# Substitutions in a minibinder against a carboxymuconolactone decarboxylase family protein

The site on this target, a carboxymuconolactone decarboxylase family protein from the Rhizobium/Agrobacterium group, poses a problem of mixed chemistry. A loop rich in glycine and arginine lies beside helices bearing aromatic, aliphatic and charged side chains, so a binder has to cover nonpolar surface while accommodating the polar groups around it. All structures and binding outcomes described here come from computation, not measurement.

Target sequence: MRLNPPRPDEYSEEQQTVHDEILQGPRGRVRGPLALWLHRPQLARHAQALGEYCRYGSSLPPMLSEIAVLALASIWRAELPWYSHQKDAIDHGVDVSVIEALRRHEEPDFKDEAALAVYRVVTELVKDRVLSEQTYHSAVGLIGKDGMVDLIGIIGYYTMIAMTVTAFELPLPEGVAKQFA

Starting binder, 73 residues: MTDEEAVAEVLSEMEDLIRRAAEGTASAREARKLLYRAKQVFEDAGLDQNDPEYRGLFEAIRAFIQSSPPDDV

The predicted pose of the binder on its target:
């Protein structure tokens, strides 16, 4: 790890305030990227609030959100979000075969049209940095304008997570094998 | 829905979730989503979750969340 999170026994007053805000919120703990962001308490406050919205207040069904996160994590080769979202994805109905296809950087055989549309939005935006008319209109037709805006929110937030994990080399938990070379 | 109706709804859901947590039939994910929504409902209604009337329910939900596996990515 290139930068250790601030130690709780050394928190500034502002770090302690933001830590307590996150602790009292739906996450219930301050770990991983959130702990690292506490070097800049105002950044941590705003970034984690976006994350809470994306996880707990988004208009997207959890299955679609988890597909978006896993697709993005695979493209970035971001081990921590890839590992951390496996159970949530399975619990919300993402097939193991879909997860394995994402790991191999292959388009999964989706049974759900909205899942395919979400996958394609993520792939085009993250890999190609464009969005075709066909993919845009297909996605809006299946998840709505609100869903599309929330999908962009998820892509943005988890890109920040992926960049944080990569730039600061946040480790996997002890005993967890890497999935990307 | 009025602010009063939304507040009554989230309070009822919180009481139900705490009961189910004690029975082992509540999930951490539903508790996190409920806390997120309850915070928004209270903010919109101008209510303080720390007031003695509400503090016990919010603390019970937080305790359940904090006893569960982390959700920090």
């Amino acid at each position: 790890m290139r930068l250790n999170p601030p130690r709780p026994d050394e928190y500034s007053e502002e770090q302690q305030t933001v830590h307590d805000e996150i602790l009292q919120g739906p996450r219930g703990r301050v770990r991983g990227p959130l702990a690292l962001w506490l070097h800049r308490p105002q950044l941590a406050r705003h970034a984690q609030a976006l994350g809470e919205y994306c996880r707990y207040g988004s208009s997207l069904p959890p299955m679609l959100s988890e597909i978006a996160v896993l697709a993005l994590a695979s493209i970035w080769r971001a081990e921590l979000p890839w590992y951390s979202h496996q159970k949530d994805a399975i619990d919300h109905g993402v097939d193991v075969s879909v997860i394995e296809a994402l790991r191999r950087h292959e388009e999964p055989d989706f049974k759900d049209e909205a899942a395919l549309a979400v996958y394609r939005v993520v792939t085009e935006l993250v890999k190609d940095r464009v969005l075709s008319e066909q993919t845009y209109h297909s996605a809006v037709g299946l998840i709505g304008k609100d869903g599309m805006v929330d999908l962009i929110g998820i892509i943005g937030y988890y890109t920040m997570i992926a960049m944080t994990v990569t730039a600061f080399e946040l480790p996997l938990p002890e005993g967890v094998a890497k999935q990307f070379a | 829905m009025t602010d009063e109706e939304a507040v009554a709804e989230v309070l009822s859901e919180m009481e139900d979730l705490i009961r189910r947590a004690a029975e082992g039939t509540a999930s951490a994910r539903e508790a996190r989503k409920l806390l997120y929504r309850a915070k928004q409902v209270f903010e919109d209604a101008g209510l303080d979750q720390n007031d003695p009337e509400y503090r016990g329910l919010f603390e019970a939900i937080r305790a359940f969340i904090q006893s569960s596996p982390p959700d920090d990515v």

Each step is compared with the baseline, the best design up to that point. Substitutions carry forward only when they produce a new baseline.

## Step 1: valine in place of Arg32

Arg32, in the binder's second helix, rests against target Pro26 and Tyr56 and hydrogen-bonds to the Pro26 backbone. With valine here, the design is predicted to bind far worse. The model cannot place it reliably, so there are no new contacts to interpret. A short, β-branched side chain may fit poorly between the two target rings.

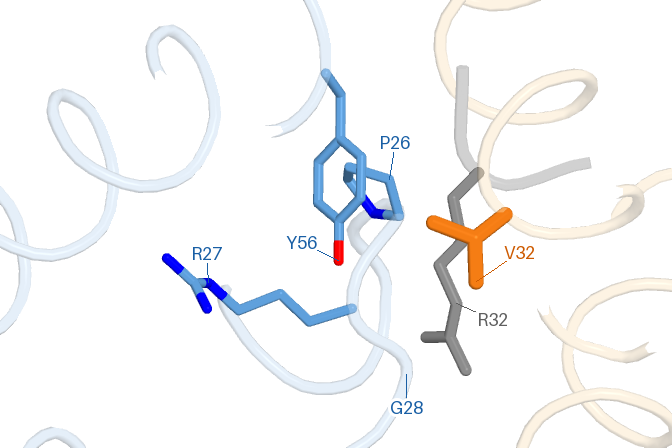
Valine (orange) in place of binder Arg32 (gray), with target Pro26, Arg27, Gly28 and Tyr56 in blue. Throughout, dashed lines are the polar contacts of just the one model drawn; the discussion ignores those that don't recur across predictions.

## Step 2: glutamate in place of Asp71

Asp71, in the binder's C-terminal tail, forms a salt bridge with target Arg55 and hydrogen bonds with Tyr56 and Arg27, and lies near the like-charged Asp88. Glutamate is predicted to be tolerated, with no clear gain, and Asp71 stays. The longer side chain keeps these interactions and also leans on Arg55, which suggests that either acid can serve.

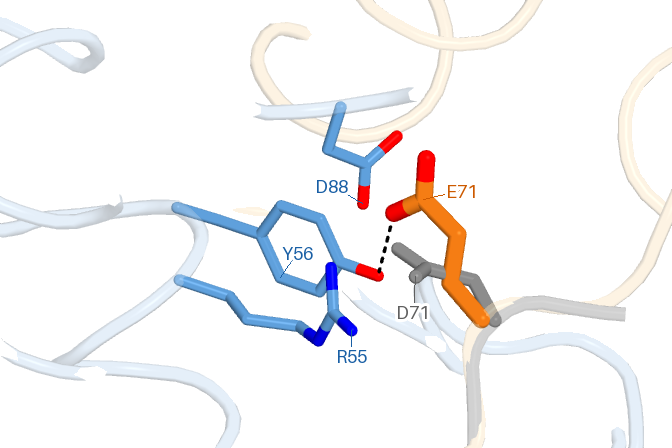
Glutamate in place of binder Asp71, with target Arg55, Tyr56 and Asp88.

## Step 3: phenylalanine in place of Val73

The binder's terminal Val73 touches target Leu80, Pro81 and Ser84, while its backbone hydrogen-bonds to Arg55, His85 and Tyr158. Predicted affinity increases with phenylalanine, and this design becomes the baseline. The ring reaches target Pro33 and Ile161 as well as Leu80 and Ser84, although only the Tyr158 backbone bond persists. Fuller occupation of this largely nonpolar pocket probably outweighs the lost bonds.

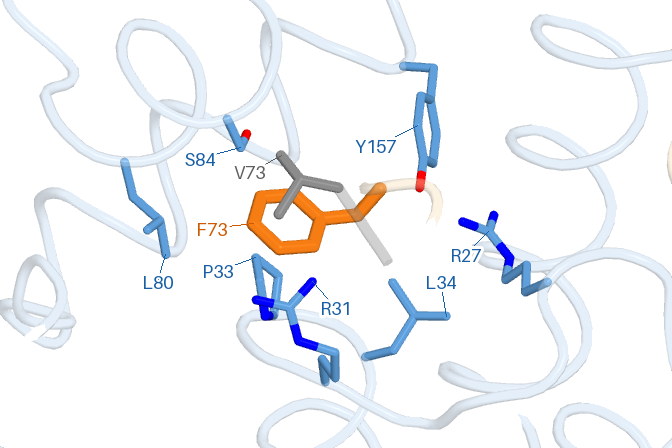
Phenylalanine in place of binder Val73, with target Arg27, Arg31, Pro33, Leu34, Leu80, Ser84 and Tyr157.

## Step 4: proline in place of Arg32

Proline replaces the arginine that lies on target Pro26 and Tyr56 and bonds to the Pro26 backbone. Predicted affinity is about unchanged, so Arg32 stays. Proline gives up the hydrogen bond but still touches both rings. Elsewhere, binder Arg29 gains contact with target Asp91, while binder Gln66 and Ser68 lose backbone bonds to the target's Arg29. Packing at position 32 may matter more than charge, though these shifts blur the comparison.

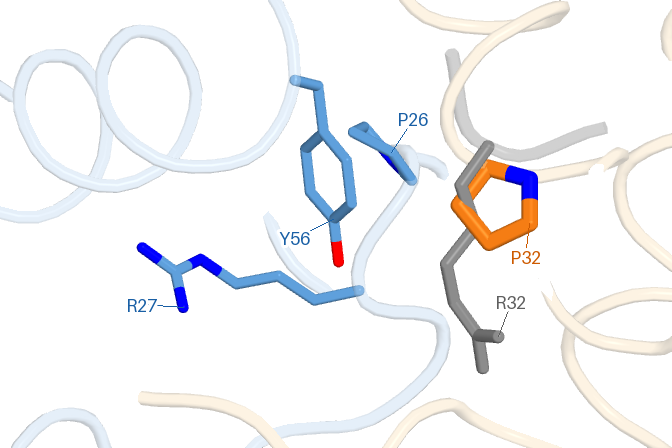
Proline in place of binder Arg32, with target Pro26, Arg27 and Tyr56.

## Step 5: tyrosine in place of Arg32

An aromatic ring now replaces the arginine against target Pro26 and Tyr56. This design is much less likely to bind, by the model, which finds no dependable arrangement for the complex. Taken with valine and proline, the result points to a requirement for a particular shape that hydrophobicity alone does not meet.

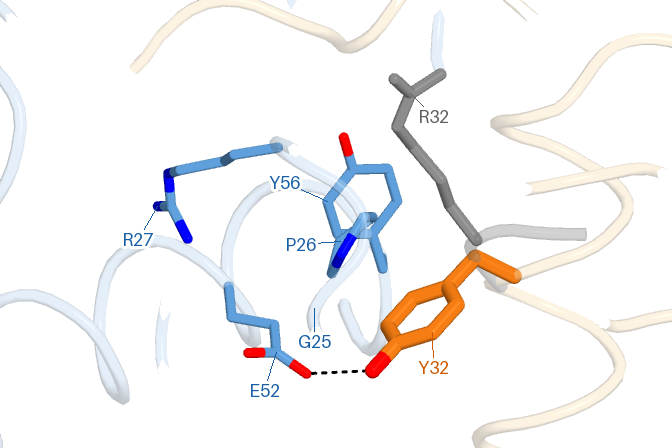
Tyrosine in place of binder Arg32, with target Gly25, Pro26, Arg27, Glu52 and Tyr56.

## Step 6: threonine in place of Ser68, leucine in place of Asp71

In the binder's tail, the Ser68 backbone bonds to target Arg29, and Asp71 engages target Arg55 and Tyr56. The pair of substitutions is predicted to be damaging. Thr68 only grazes target Arg29, and Leu71 rests on Arg55 without a salt bridge or the Tyr56 hydrogen bond. Lost polar pairing is a plausible cause, but the two effects cannot be separated.

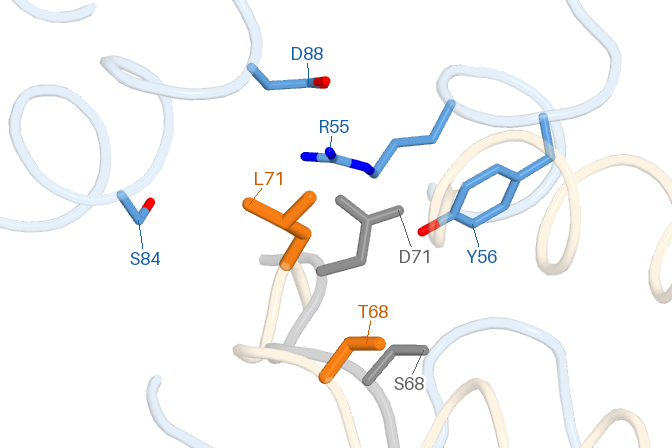
Threonine in place of binder Ser68 and leucine in place of Asp71, with target Arg55, Tyr56, Ser84 and Asp88.

## Step 7: methionine in place of Leu35, leucine in place of Phe73

Leu35, in the second helix, sits against target Gly25, and Phe73 occupies the pocket lined by target Pro33, Leu80, Ser84 and Ile161. The resulting design is predicted to bind worse. Met35 shifts onto target Pro26, while Leu73 keeps the pocket contacts and adds Pro81 and His85. The contacts do not explain the decline, and either substitution could be responsible.

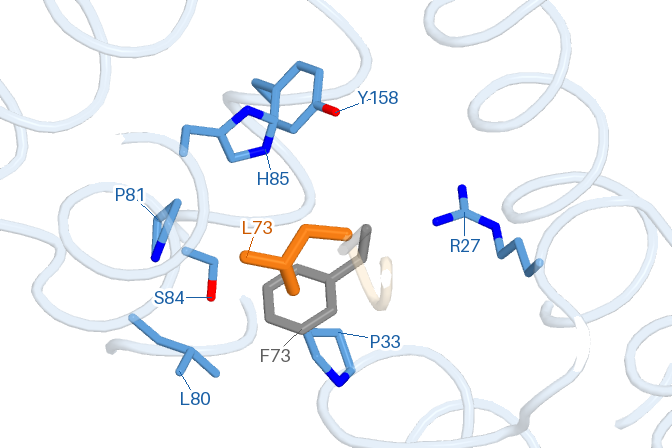
Leucine in place of binder Phe73, with target Arg27, Pro33, Leu80, Pro81, Ser84, His85 and Tyr158.

## Step 8: glutamine in place of Lys39

Lys39, further along the second helix, makes only marginal contact with target Gly25. Glutamine is predicted to be advantageous and enters the baseline. Its amide hydrogen-bonds to the backbone of target Gln24. A shorter, neutral polar side chain seems better matched to this exposed stretch of main chain than a flexible lysine.

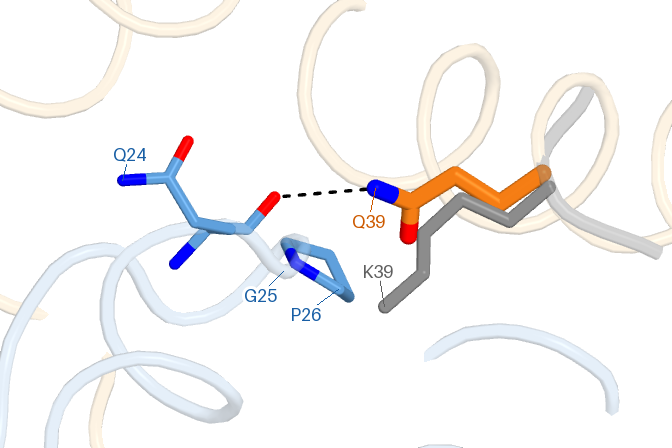
Glutamine in place of binder Lys39, with target Gln24, Gly25 and Pro26.

## Step 9: asparagine in place of Arg32, valine in place of Leu35

Binder Arg32 spans target Pro26 and Tyr56, and Leu35 covers target Gly25. With both shortened, predicted affinity decreases sharply. Asn32 retains the Pro26 backbone bond and the Tyr56 contact but no longer packs against Pro26, and Val35 moves from Gly25 to Pro26. Binder Ile65 also leaves Pro26, and binder Gln66 loses its bond to target Leu23. Disturbed packing around the target loop is a likely cause, though it cannot be assigned to one substitution.

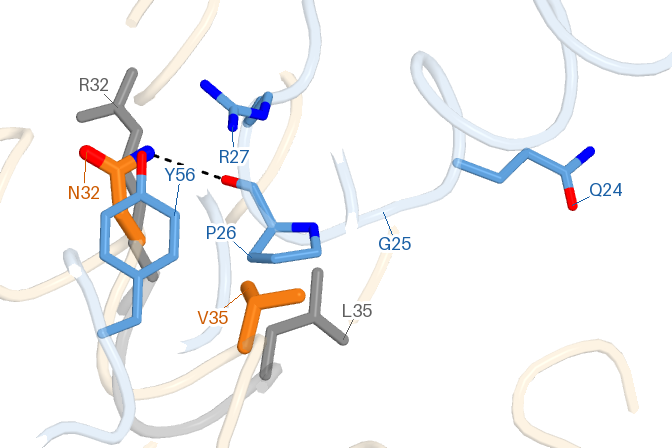
Asparagine in place of binder Arg32 and valine in place of Leu35, with target Gln24, Gly25, Pro26, Arg27 and Tyr56.

## Step 10: phenylalanine in place of Tyr36, tryptophan in place of Gln39

Tyr36, in the second helix, nestles among target Pro26, Glu52, Tyr53, Tyr56 and Gly57, while Gln39 bonds to the target's Gln24 backbone. The model rates this variant far less likely to bind. Phe36 keeps the same neighbors, and Trp39 trades the hydrogen bond for contact with Gln24, Gly25 and Pro26. The lost bond, the bulky indole or the missing tyrosine hydroxyl could each contribute.

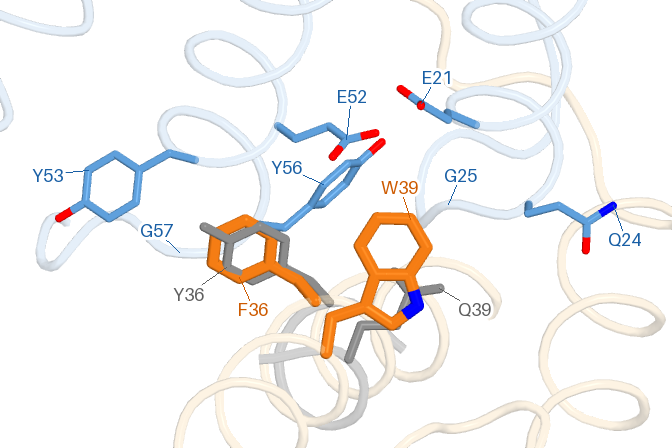
Phenylalanine in place of binder Tyr36 and tryptophan in place of Gln39, with target Glu21, Gln24, Gly25, Glu52, Tyr53, Tyr56 and Gly57.

## Step 11: phenylalanine in place of Leu35

Here Leu35, the binder's contact with target Gly25, changes alone. Phenylalanine is predicted to bind worse. Its ring spreads over target Gln24, Gly25 and Pro26, and binder Gln39 loses its bond to the Gln24 backbone, which binder Arg62 now engages. The ring may crowd Gln39, a turn away along the helix.

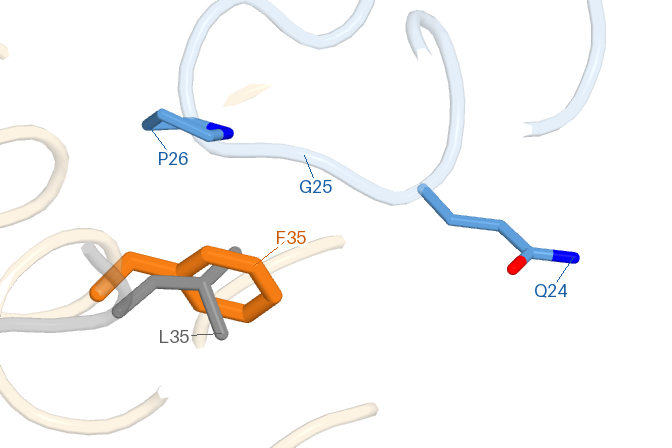
Phenylalanine in place of binder Leu35, with target Gln24, Gly25 and Pro26.

## Step 12: lysine in place of Arg62

Arg62, in the binder's third helix, lies against target Gln24. Lysine is predicted to be tolerated without improving the design, so the baseline stands. It keeps the contact and adds a hydrogen bond to Gln24, suggesting that either long, basic side chain will do.

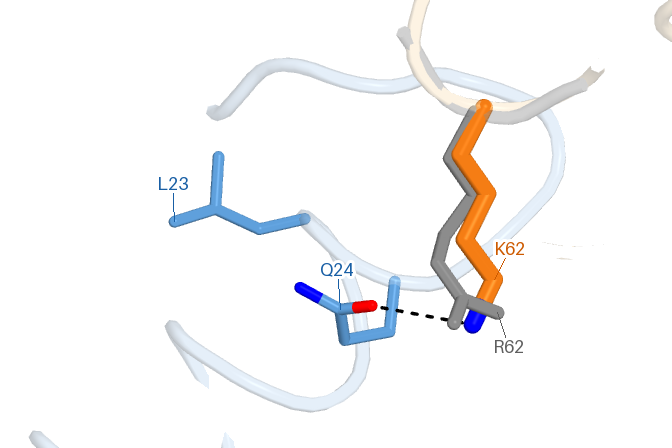
Lysine in place of binder Arg62, with target Leu23 and Gln24.

## Step 13: histidine in place of Ser68

Binder Ser68 meets target Arg29 through a backbone hydrogen bond. With histidine, predicted affinity decreases. His68 has no lasting contact with the target, and the tail rearranges: Pro70 takes up a backbone bond to target Arg29, and Asp72 replaces Asp71 as the salt-bridge partner of target Arg55. Together with the threonine variant, this hints that a small residue helps position the tail.

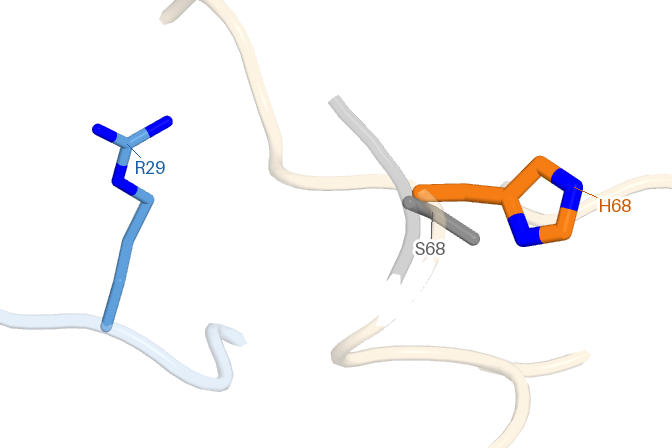
Histidine in place of binder Ser68, with target Arg29.

## Step 14: tyrosine in place of Pro70, asparagine in place of Asp71

Binder Pro70 rests on target Arg29 and Arg31, and Asp71 pairs with target Arg55 and Tyr56. The double substitution makes the design less likely to bind, by the model. Both new residues merely brush the target, and binder Asp72 loses its salt bridge with target Arg31. Removing proline's rigidity, aspartate's charge or both probably loosens the tail.

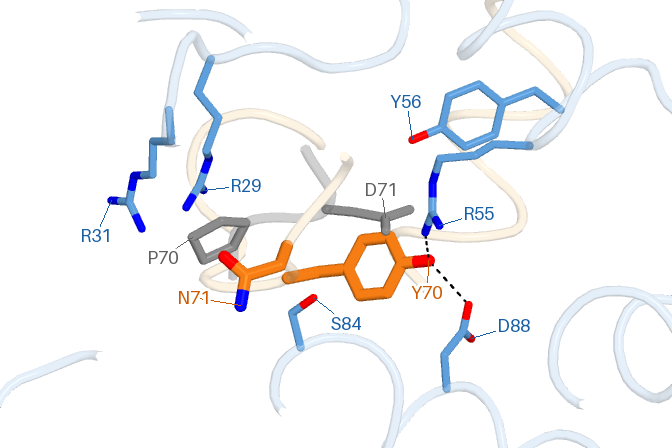
Tyrosine in place of binder Pro70 and asparagine in place of Asp71, with target Arg29, Arg31, Arg55, Tyr56, Ser84 and Asp88.

## Step 15: arginine in place of Glu15, glycine in place of Asp72

Glu15, in the binder's first helix, has no stable target contact. Asp72 forms a salt bridge with target Arg31 and a backbone bond to Arg27. The design is predicted to bind better, and both substitutions join the baseline. Arg15 likewise stays clear of the target, while the Gly72 backbone bonds to target Asp88. Binder Asp71 and Phe73 gain backbone bonds to target Arg31 and Arg27, respectively, and lose those to Tyr56 and Arg55. Glycine's flexibility may let the tail settle more favorably, but a contribution from Arg15 cannot be excluded.

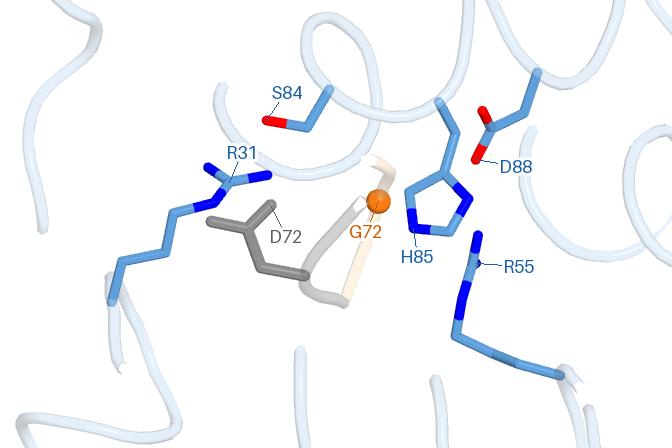
Glycine in place of binder Asp72, with the old binder overlaid on the new pose and target Arg31, Arg55, Ser84, His85 and Asp88 drawn.

## Step 16: isoleucine in place of Phe73

Binder Phe73 now touches target Arg31, Gly32, Pro33, Leu34, Leu80, Pro81 and Ser84, with backbone bonds to Arg27, His85 and Tyr157. Isoleucine is predicted to be damaging. It preserves those bonds and reaches Ile161, but loses Arg31, Gly32, Leu34 and Ser84. As the valine and leucine designs also suggest, the pocket seems to prefer a broad aromatic ring.

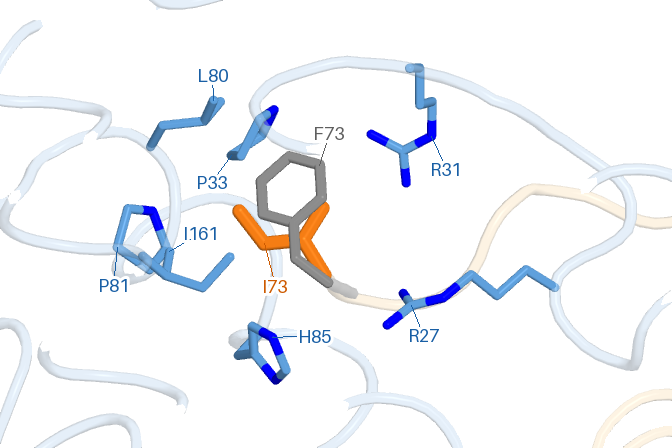
Isoleucine in place of binder Phe73, with target Arg27, Arg31, Pro33, Leu80, Pro81, His85 and Ile161.

## Step 17: lysine in place of Gly72

Binder Gly72 contacts target Asp88 through its backbone. Predicted affinity decreases with lysine. The new side chain forms a salt bridge with Asp88 and touches Arg55, Ser84 and His85, but binder Phe73 loses contact with target Pro81 and Ser84, along with its His85 bond. The ion pair apparently comes at the expense of seating the terminal ring.

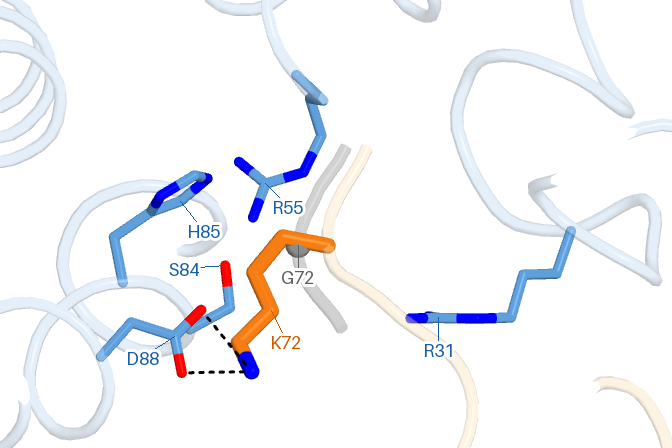
Lysine in place of binder Gly72, with target Arg31, Arg55, Ser84, His85 and Asp88.

## The resulting design

The best design is that of step 15, with arginine in place of Glu15, glutamine in place of Lys39, glycine in place of Asp72 and phenylalanine in place of Val73. It is predicted to bind far better than the starting binder, and its interface is modelled with confidence.

Final sequence: MTDEEAVAEVLSEMRDLIRRAAEGTASAREARKLLYRAQQVFEDAGLDQNDPEYRGLFEAIRAFIQSSPPDGF

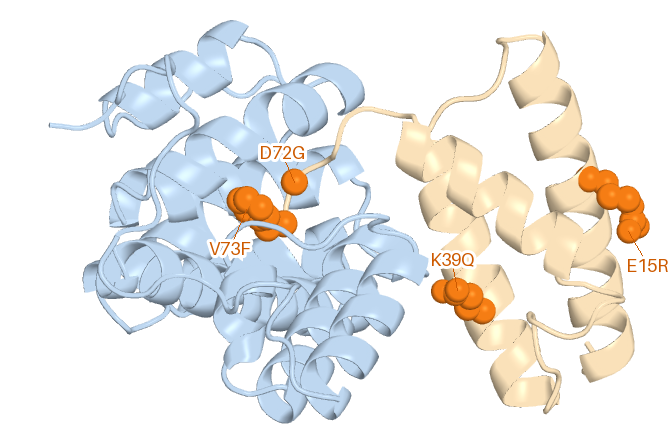
The final complex, with the target in pale blue, the binder in pale orange and side chains that differ from the start as orange spheres.

## What this target wants from a binder

The predictions favor close packing around target Pro26 and Tyr56. Binder position 32 accepts arginine or proline, whereas valine and tyrosine do very badly. Leu35 and Tyr36 complete this patch, although Tyr36 is never varied alone. At target Gln24, the model favors a neutral hydrogen-bonding glutamine at binder position 39 and accepts arginine or lysine at 62. Designs that add aromatic bulk at 35 or 39 fare worse despite touching more of the loop.

In the binder's tail, the predictions favor a small serine at 68, an acid at 71 facing target Arg55 and Tyr56, and glycine at 72. Pro70 is worth keeping, though the evidence comes from a paired substitution. Position 73 does best with phenylalanine in the pocket by target Pro33 and Leu80. The model argues against smaller aliphatic residues there, and against bulky tail substitutions that gain a salt bridge while displacing their neighbors.